Side-chain changes in a nanobody designed against ribosomal protein L31e

The starting design is a 115-residue nanobody that sits with its CDR2 and CDR3 loops against its target, the 50S ribosomal protein L31e from Bacteroidota. All structures and binding outcomes here are computed, not measured.

Target sequence: MAIAKKKKKAAKKAAAKSILVHPRTGSTKNIDRKNYTAIKNAILTALKGKRALPFSELSREVRVLIRKNNPDFTGSIPWYTISVRLDLETKGIVETVVVKGQKLNRLPR

Starting nanobody: QLQLVESGGGLVQAGGSMRLSCAASRNVEAYERGWHRQAPGKQRELVAKIFFDHTEYADSVKGRFTISRDNTKNTVYLQMNSLKVEDTAVYYCAAWDDYGEKTYWGQGTQVTVSS

The predicted pose of the binder on its target:
């Protein structure tokens, strides 16, 4: 009884995860794959058209897109945005540029 | 070349309240901000941290301490309620670059809780 219940509970927790890697420290975070995909797509959409955005504006645009396209999303959108965009930088999909001392986020040229 | 300037601290009776402030010398909206503390003979420990609307607290302070921020003043606050003698420590504010390259520390402020 207890062993079977423990196995059933463990199987329910086997949801797909994404491992996020920080580009400079190598530290990792595990997040739900569905949330990763939603936030990644929103980041790429917000940066489309050779836009370079400071994080606060990127985060605001991601929030708009998530509320429109993924209304079931839960959690802190700014926290997911920074976590995922750092992983995208590790993967070479997003880059940081500094303009007049301000860090901006953009897609590579 | 980020400077953090702490204010607040001092002596307070157990059960009392105190608010600490930490002003940054420039805009650090995209930095994680937080507070650590170090009691005599102990290692420095995380108390609270904040990133936009995301907060985390040490178990020992949950429900008693609140971290908040005012981005127009580049300032974070630690509201400490229901203070206990074991909260006595030097409190350090911190900021972490959102790209994780550098941690910045304030000078520390003494909080002493008397019984």
């Amino acid at each position: 009884m207890a062993i079977a219940k423990k196995k059933k509970k463990a199987a329910k927790k086997a949801a797909a995860k994404s491992i996020l890697v920080h580009p400079r420290t190598g530290s990792t975070k595990n997040i739900d794959r569905k949330n990763y995909t939603a936030i990644k797509n929103a980041i790429l959409t917000a940066l489309k058209g050779k836009r370079a955005l400071p994080f606060s504006e990127l985060s605001r645009e991601v929030r708009v897109l998530i509320r429109k396209n993924n209304p079931d999303f839960t959690g802190s959108i700014p926290w997911y945005t920074i976590s995922v965009r750092l992983d995208l930088e590790t993967k070479g999909i997003v880059e940081t540029v500094v303009v007049k001392g301000q860090k901006l986020n953009r897609l590579p040229r | 070349q980020l400077q953090l300037v702490e204010s607040g601290g001092g002596l307070v009776q157990a059960g009392g309240s105190m608010r600490l402030s930490c002003a940054a010398s420039r805009n650090v909206e995209a930095y994680e901000r937080g507070w650590h503390r170090q009691a005599p003979g102990k290692q420095r420990e995380l108390v609270a941290k904040i990133f936009f609307d995301h907060t985390e607290y040490a178990d020992s302070v949950k429900g008693r301490f609140t971290i908040s921020r005012d981005n127009t003043k580049n300032t974070v606050y630690l509201q400490m309620n229901s203070l206990k003698v074991e909260d006595t420590a030097v409190y350090y504010c911190a900021a972490w670059d959102d790209y994780g390259e550098k941690t910045y520390w304030g000078q520390g402020t003494q909080v002493t809780v008397s019984s």

Numbering runs sequentially along each chain, with no antibody scheme. In CDR2, the binder's Phe51, Phe52 and His54 lie on a hydrophobic patch formed by the target's helical residues Phe55, Pro78, Trp79 and Ile82, while Asp53 hydrogen bonds to the target's Ser76. In CDR3, Tyr99 hydrogen bonds to the target's His22 and Asn105, and Asp97 and Glu101 form salt bridges with its Lys103 and Arg24, respectively. Each mutant is built from and compared with the template, meaning the best design so far.

Carrying glutamate 101 to aspartate in CDR3, the binder is predicted to attach more firmly. Glutamate rests against the target's Arg24 and pairs with its charge. Aspartate, one carbon shorter, does the same and adds a salt bridge to the target's Lys103. The shorter side chain probably puts the negative charge where both basic residues can share it. This mutant becomes the template.

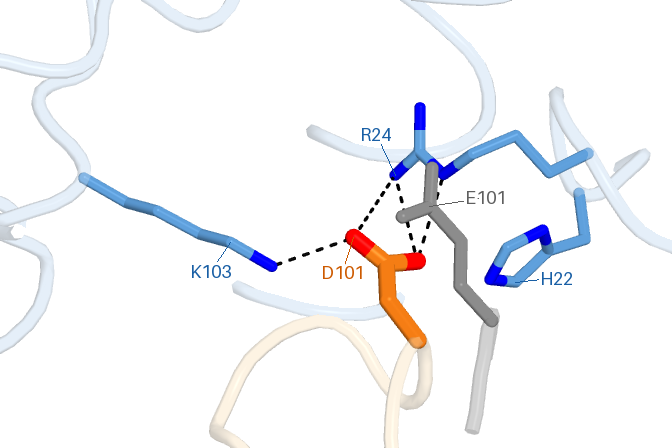
Glutamate 101 (gray) to aspartate (orange), with the target's His22, Arg24 and Lys103 in blue. The close-ups each come from a single predicted structure, whose polar contacts are dashed; the text counts only contacts that most of the models share.

Here tyrosine 99 to methionine, also in CDR3, keeps predicted binding about steady. Methionine retains the backbone hydrogen bond to the target's His22 and the packing against Lys103, but gives up contact with Ile82 and Thr96 and the hydrogen bond to Asn105. That suggests the retained interactions matter more than those specific to tyrosine. The template keeps Tyr99.

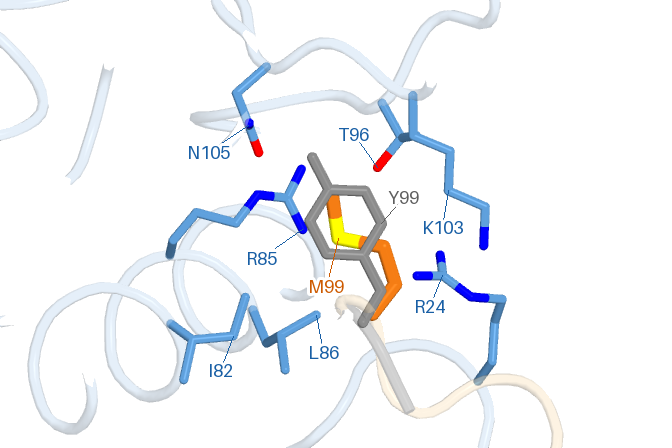
Tyrosine 99 to methionine, among target residues including Ile82, Thr96, Lys103 and Asn105.

Relative to the template, histidine 54 to threonine in CDR2 makes the modelled interaction much weaker. Histidine lies against the target's Trp79 and hydrogen bonds to it. With threonine, the binder cannot be placed reliably, so there are no new contacts to inspect. A small, branched side chain is plausibly a poor substitute for a flat ring beside tryptophan.

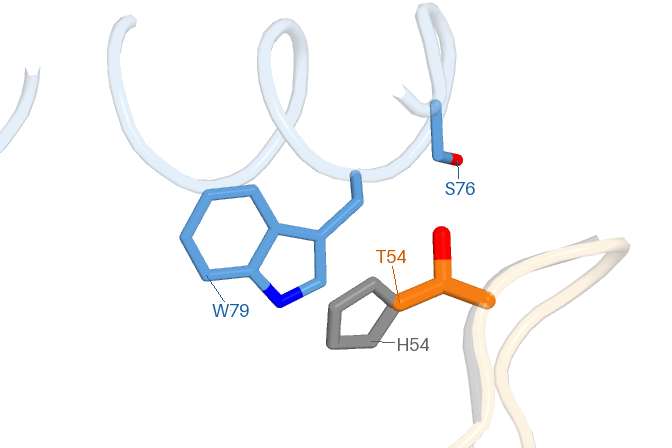
Histidine 54 to threonine, laid onto the earlier design's pose beside the target's Ser76 and Trp79.

If histidine 54 is changed to phenylalanine instead, binding is expected to go down. Phenylalanine supplies a ring, but it has no nitrogen to reproduce histidine's hydrogen bond with the target's Trp79. The mutant's position on the target is uncertain, though the outcome suggests that an aromatic ring alone is not enough. His54 stays.

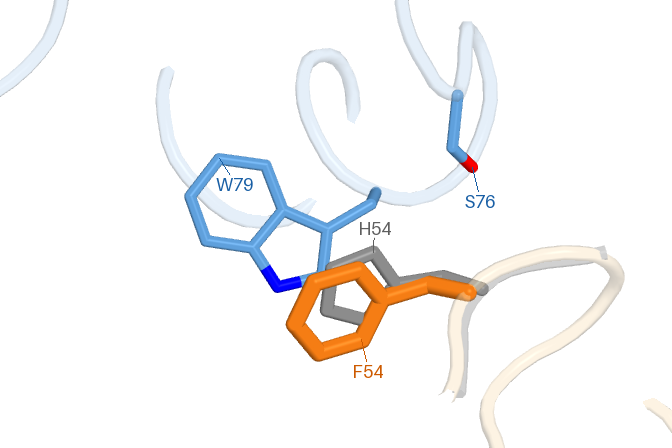
Histidine 54 to phenylalanine, with the target's Ser76 and Trp79.

With phenylalanine 52 to tyrosine in CDR2, the binder is predicted to hold the target more firmly. Both rings pack against the target's Phe55 and Pro78, so the contacts do not explain the gain. Tyrosine's hydroxyl may suit a partly exposed edge of the patch while its ring preserves the packing. Tyr52 joins Asp101 in the template.

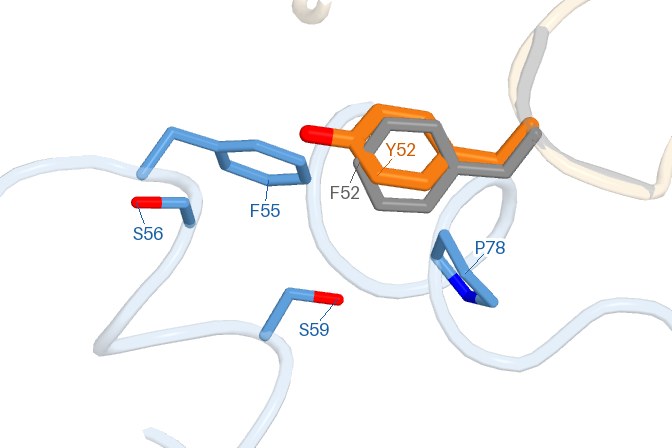
Phenylalanine 52 to tyrosine, with the target's Phe55, Ser56, Ser59 and Pro78.

In CDR1, alanine 30 to valine leaves computed binding about where it is. Alanine only grazes the target's Phe55, whereas the larger valine packs against it. Elsewhere, the binder's Tyr99 loses contact with the target's Thr96. The changes may offset each other, or neither may matter much. The template keeps Ala30.

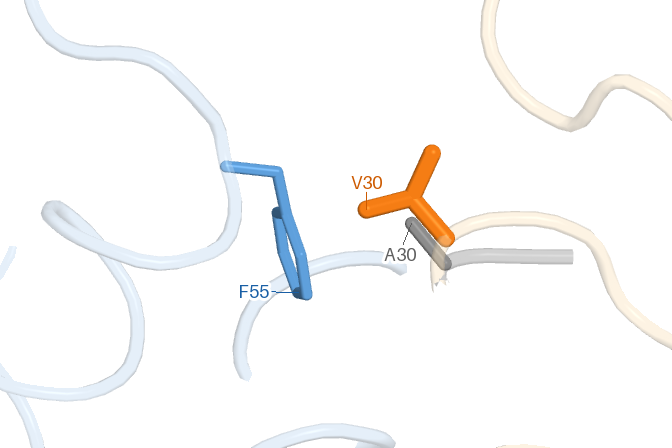
Alanine 30 to valine, beside the target's Phe55.

Compared with the template, aspartate 53 to tyrosine in CDR2 makes the predicted interaction far weaker. Aspartate nestles against Ser76, in a target loop, and hydrogen bonds to it, while the mutant has no dependable bound arrangement. A bulky ring probably cannot recreate the close polar contact of a short carboxylate. The mutation is dropped.

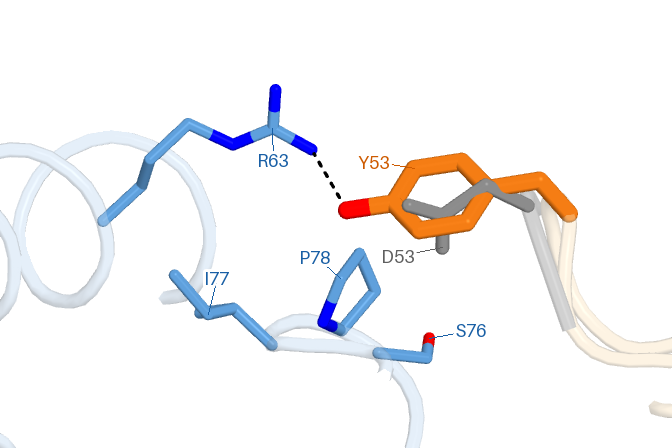
Aspartate 53 to tyrosine, with the target's Arg63, Ser76, Ile77 and Pro78.

If aspartate 101 to lysine is applied to the binder, modelled binding falls sharply. Aspartate bridges the target's Arg24 and Lys103, and lysine brings a positive charge to that already positive site. No trustworthy complex emerges, but repulsion is the likely cause, especially as both acidic residues form salt bridges here. Asp101 stays.

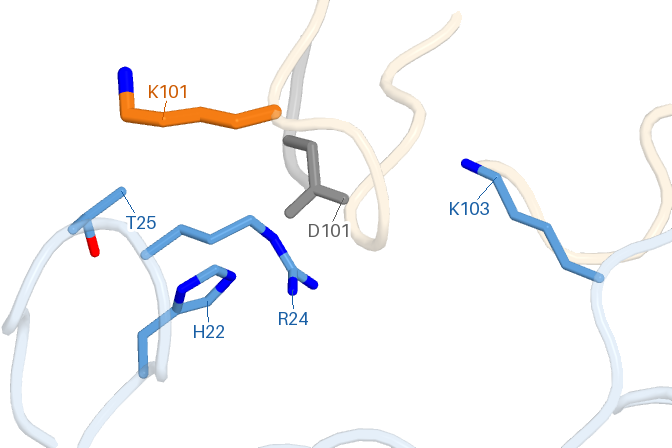
Aspartate 101 to lysine, with the target's His22, Arg24, Thr25 and Lys103.

Carrying phenylalanine 51 to leucine in CDR2, the binder is expected to attach much less firmly. The phenylalanine ring reaches across the target's Phe55, Pro78, Trp79 and Ile82, while leucine keeps only the contact with Trp79. Leucine is hydrophobic too, so the loss points to size and shape: a broad, flat ring seems necessary to cover this patch. The template is unchanged.

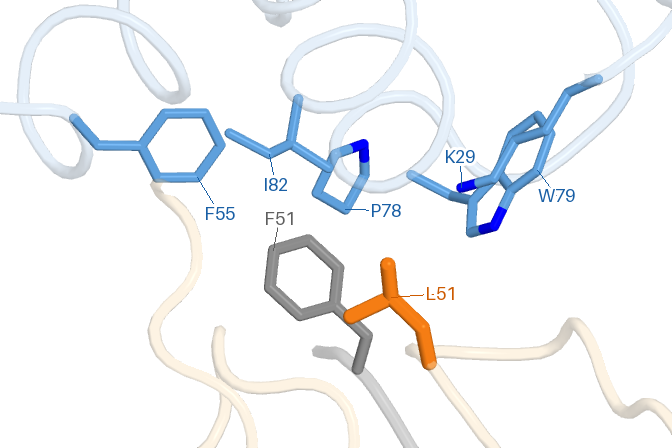
Phenylalanine 51 to leucine, with target residues including Phe55, Pro78, Trp79 and Ile82.

Here aspartate 53 to glycine greatly lowers predicted binding. Without a side chain, the position loses its hydrogen bond and packing with the target's Ser76 and makes no lasting contact. The binder's neighbouring Tyr52 picks up a backbone hydrogen bond to Ser76, which apparently does not compensate. Glycine may also loosen the loop. Asp53 remains.

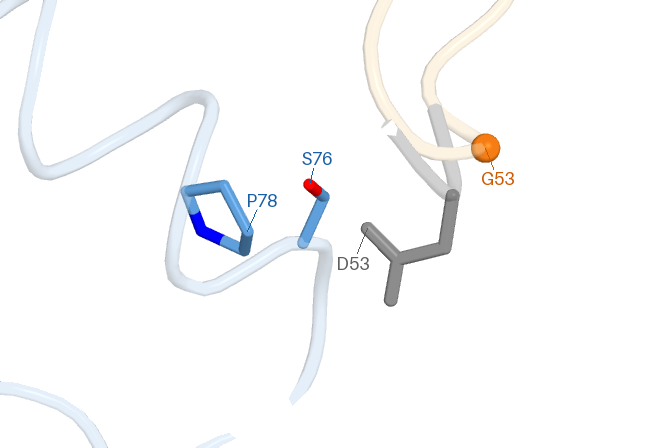
Aspartate 53 to glycine, with the target's Ser76 and Pro78.

Relative to the template, alanine 30 to phenylalanine makes the computed interaction weaker. The new ring packs against the target's Phe55, which alanine hardly reaches, so contacts alone do not account for the drop. Given valine's neutral result, extra packing here seems to bring little, and a large ring may crowd its surroundings. The mutant is set aside.

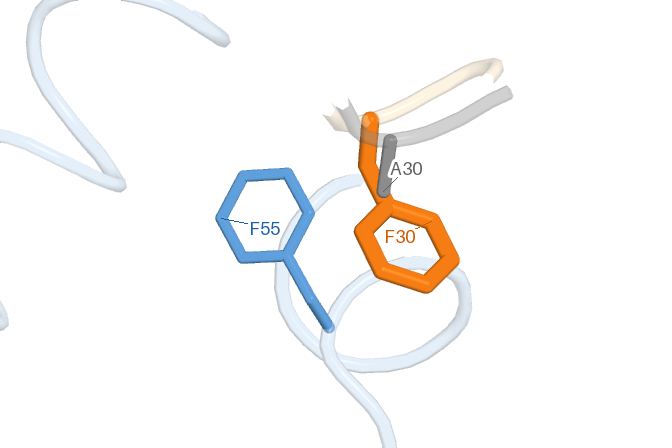
Alanine 30 to phenylalanine, beside the target's Phe55.

Change phenylalanine 51 to valine, and predicted binding goes down steeply. The ring that spans the target's Phe55, Pro78, Trp79 and Ile82 gives way to a side chain even shorter than leucine, and the binder's placement becomes uncertain. As with leucine, the likely problem is too little surface to fill the hydrophobic patch. Phe51 stays.

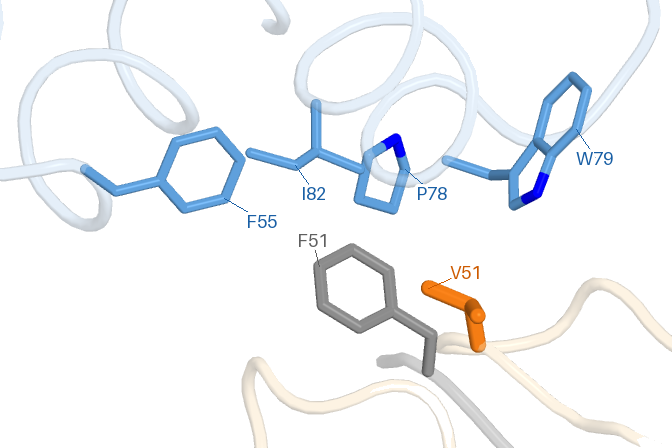
Phenylalanine 51 to valine, with the target's Phe55, Pro78, Trp79 and Ile82.

With aspartate 53 to methionine, the binder is predicted to grip far less firmly. Methionine is flexible but largely nonpolar, a poor replacement for aspartate as a hydrogen bond partner to the target's Ser76, and no reliable binding geometry appears. Alongside tyrosine and glycine, it suggests that this position depends on a compact polar group. The template keeps aspartate.

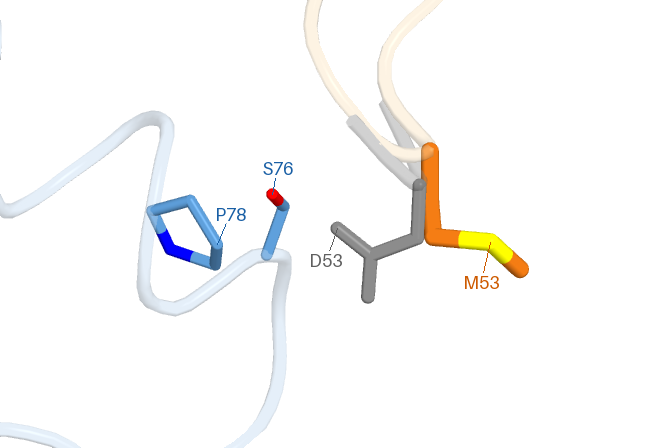
Aspartate 53 to methionine, with the target's Ser76 and Pro78.

Next door, histidine 54 to glutamine strongly lowers modelled binding. In the current template, histidine rests against the target's Ser76 and Trp79, whereas the mutant's contacts cannot be established. Glutamine can mimic some of histidine's hydrogen bonding but has no ring, so polarity alone appears insufficient. Histidine is retained.

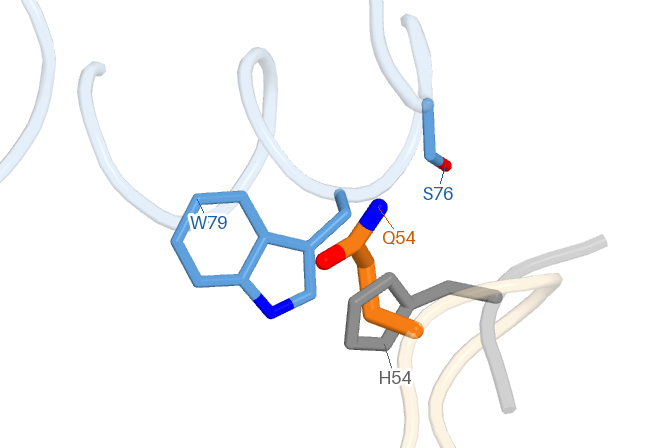
Histidine 54 to glutamine, with the target's Ser76 and Trp79.

Against the template, aspartate 98 to glutamate in CDR3 makes the predicted interaction stronger. Aspartate merely brushes the target's Ile82 and Lys103, while glutamate packs against its Phe55. The charge is unchanged, so the benefit probably comes from the extra carbon's reach toward the hydrophobic patch. The binder's Tyr99 loses contact with the target's Thr96, apparently an affordable loss. Glu98 enters the template.

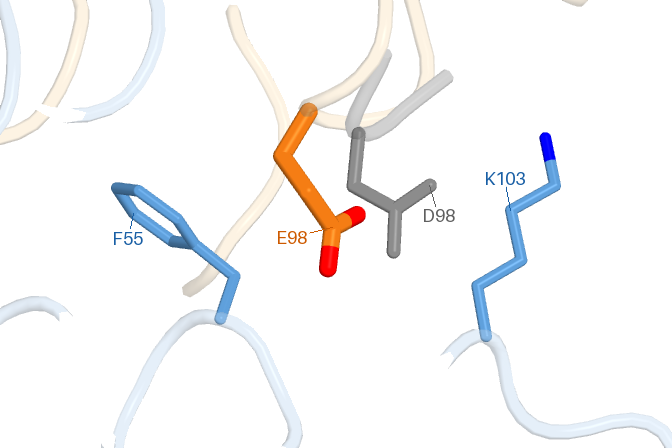
Aspartate 98 to glutamate, with the target's Phe55 and Lys103.

If histidine 54 to phenylalanine is applied to this updated template, binding is expected to go down a long way. This time the new contacts can be read: phenylalanine still lies against the target's Trp79, but histidine's hydrogen bond to it is gone. Together with threonine and glutamine, this suggests that the site favors a ring and a polar group in the same side chain. His54 stays.

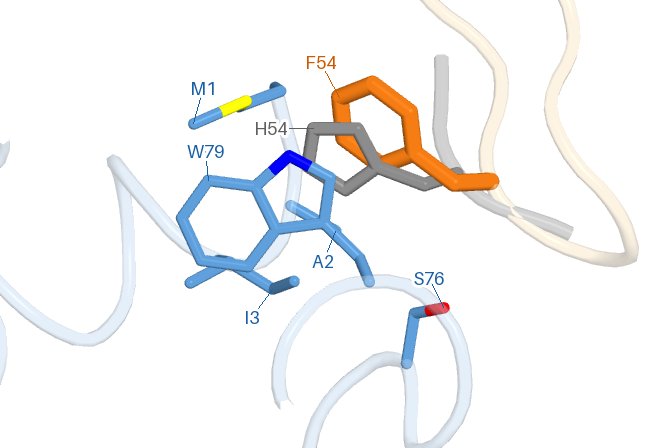
Histidine 54 to phenylalanine, with target residues including Ser76 and Trp79.

Carrying glycine 100 to alanine in CDR3, the binder is predicted to attach much less firmly. Glycine skims the target's His22 and Thr25, and alanine adds only a faint contact with Arg24. The larger shifts are elsewhere. The binder's Glu98 leaves the target's Phe55, gaining a backbone hydrogen bond to His22 and a salt bridge with Lys29, and the binder's Tyr99 gains a backbone hydrogen bond to Arg24.

Meanwhile, in CDR2, Asp53 loses its packing against the target's Ser76, and His54 its hydrogen bond to the target's Trp79. Glycine allows backbone angles that alanine disfavors, so the added methyl may reshape CDR3 and disturb the whole fit, despite the new polar contacts. Gly100 remains.

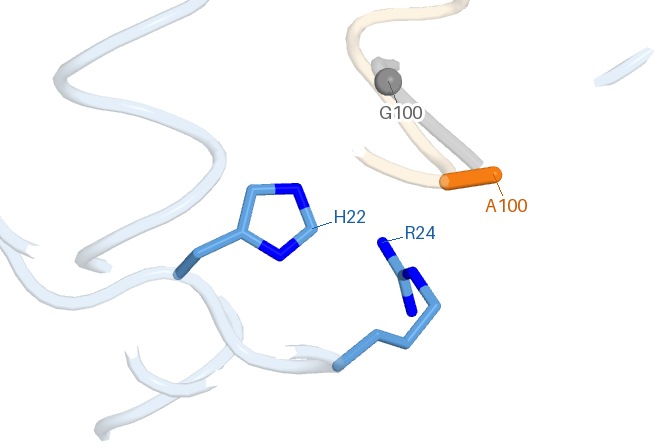
Glycine 100 to alanine, with the target's His22 and Arg24.

Here aspartate 53 to tyrosine, now in the presence of Glu98, greatly lowers computed binding. Tyrosine touches the target's Ser76, as aspartate does, but makes no hydrogen bond to it. This supports the inference that the polar interaction matters more than simple contact. The template is unchanged.

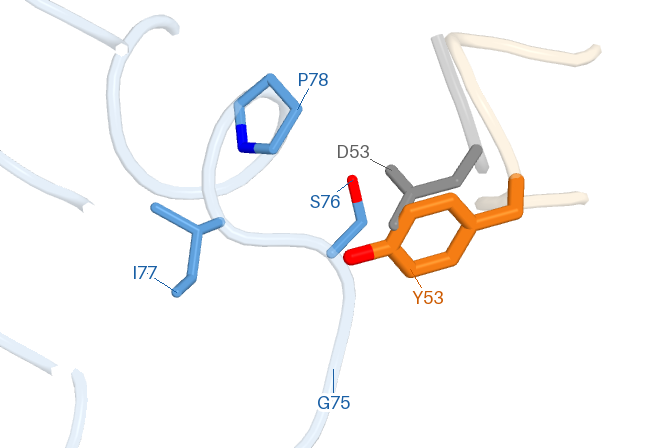
Aspartate 53 to tyrosine, with the target's Gly75, Ser76, Ile77 and Pro78.

The best design overall combines phenylalanine 52 to tyrosine, aspartate 98 to glutamate and glutamate 101 to aspartate. It is predicted to bind far better than the starting nanobody, and its interface is modelled with confidence.

Final nanobody: QLQLVESGGGLVQAGGSMRLSCAASRNVEAYERGWHRQAPGKQRELVAKIFYDHTEYADSVKGRFTISRDNTKNTVYLQMNSLKVEDTAVYYCAAWDEYGDKTYWGQGTQVTVSS

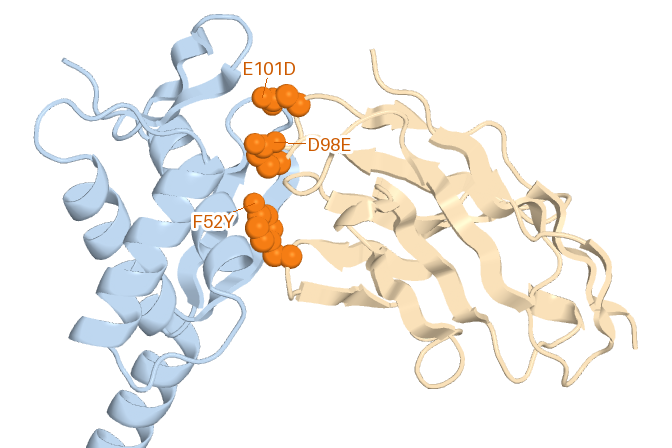
The whole final complex, with the target in pale blue, the binder in pale orange and the changed side chains Tyr52, Glu98 and Asp101 as orange spheres.

Against this target, the predictions favor an aromatic CDR2 with well-placed polar groups. Binder position 51 wants a broad ring covering the target's Phe55, Pro78, Trp79 and Ile82, with tyrosine preferred to phenylalanine at 52. Aspartate at 53 supplies a close hydrogen bond to the target's Ser76, and histidine at 54 offers its Trp79 both packing and a hydrogen bond.

In CDR3, the predictions favor acidic side chains of suitable length: Asp101 between the target's Arg24 and Lys103, and Glu98 reaching its Phe55. The binder's Asp97 also pairs with Lys103, though no mutant tests it. Position 99 accepts tyrosine or methionine, both keeping the backbone hydrogen bond to the target's His22. The changes to avoid in the binder are smaller aliphatic residues at 51, loss of the compact polar group at 53 or the polar ring at 54, a large ring at 30, a positive charge at 101, and even a methyl group added to Gly100.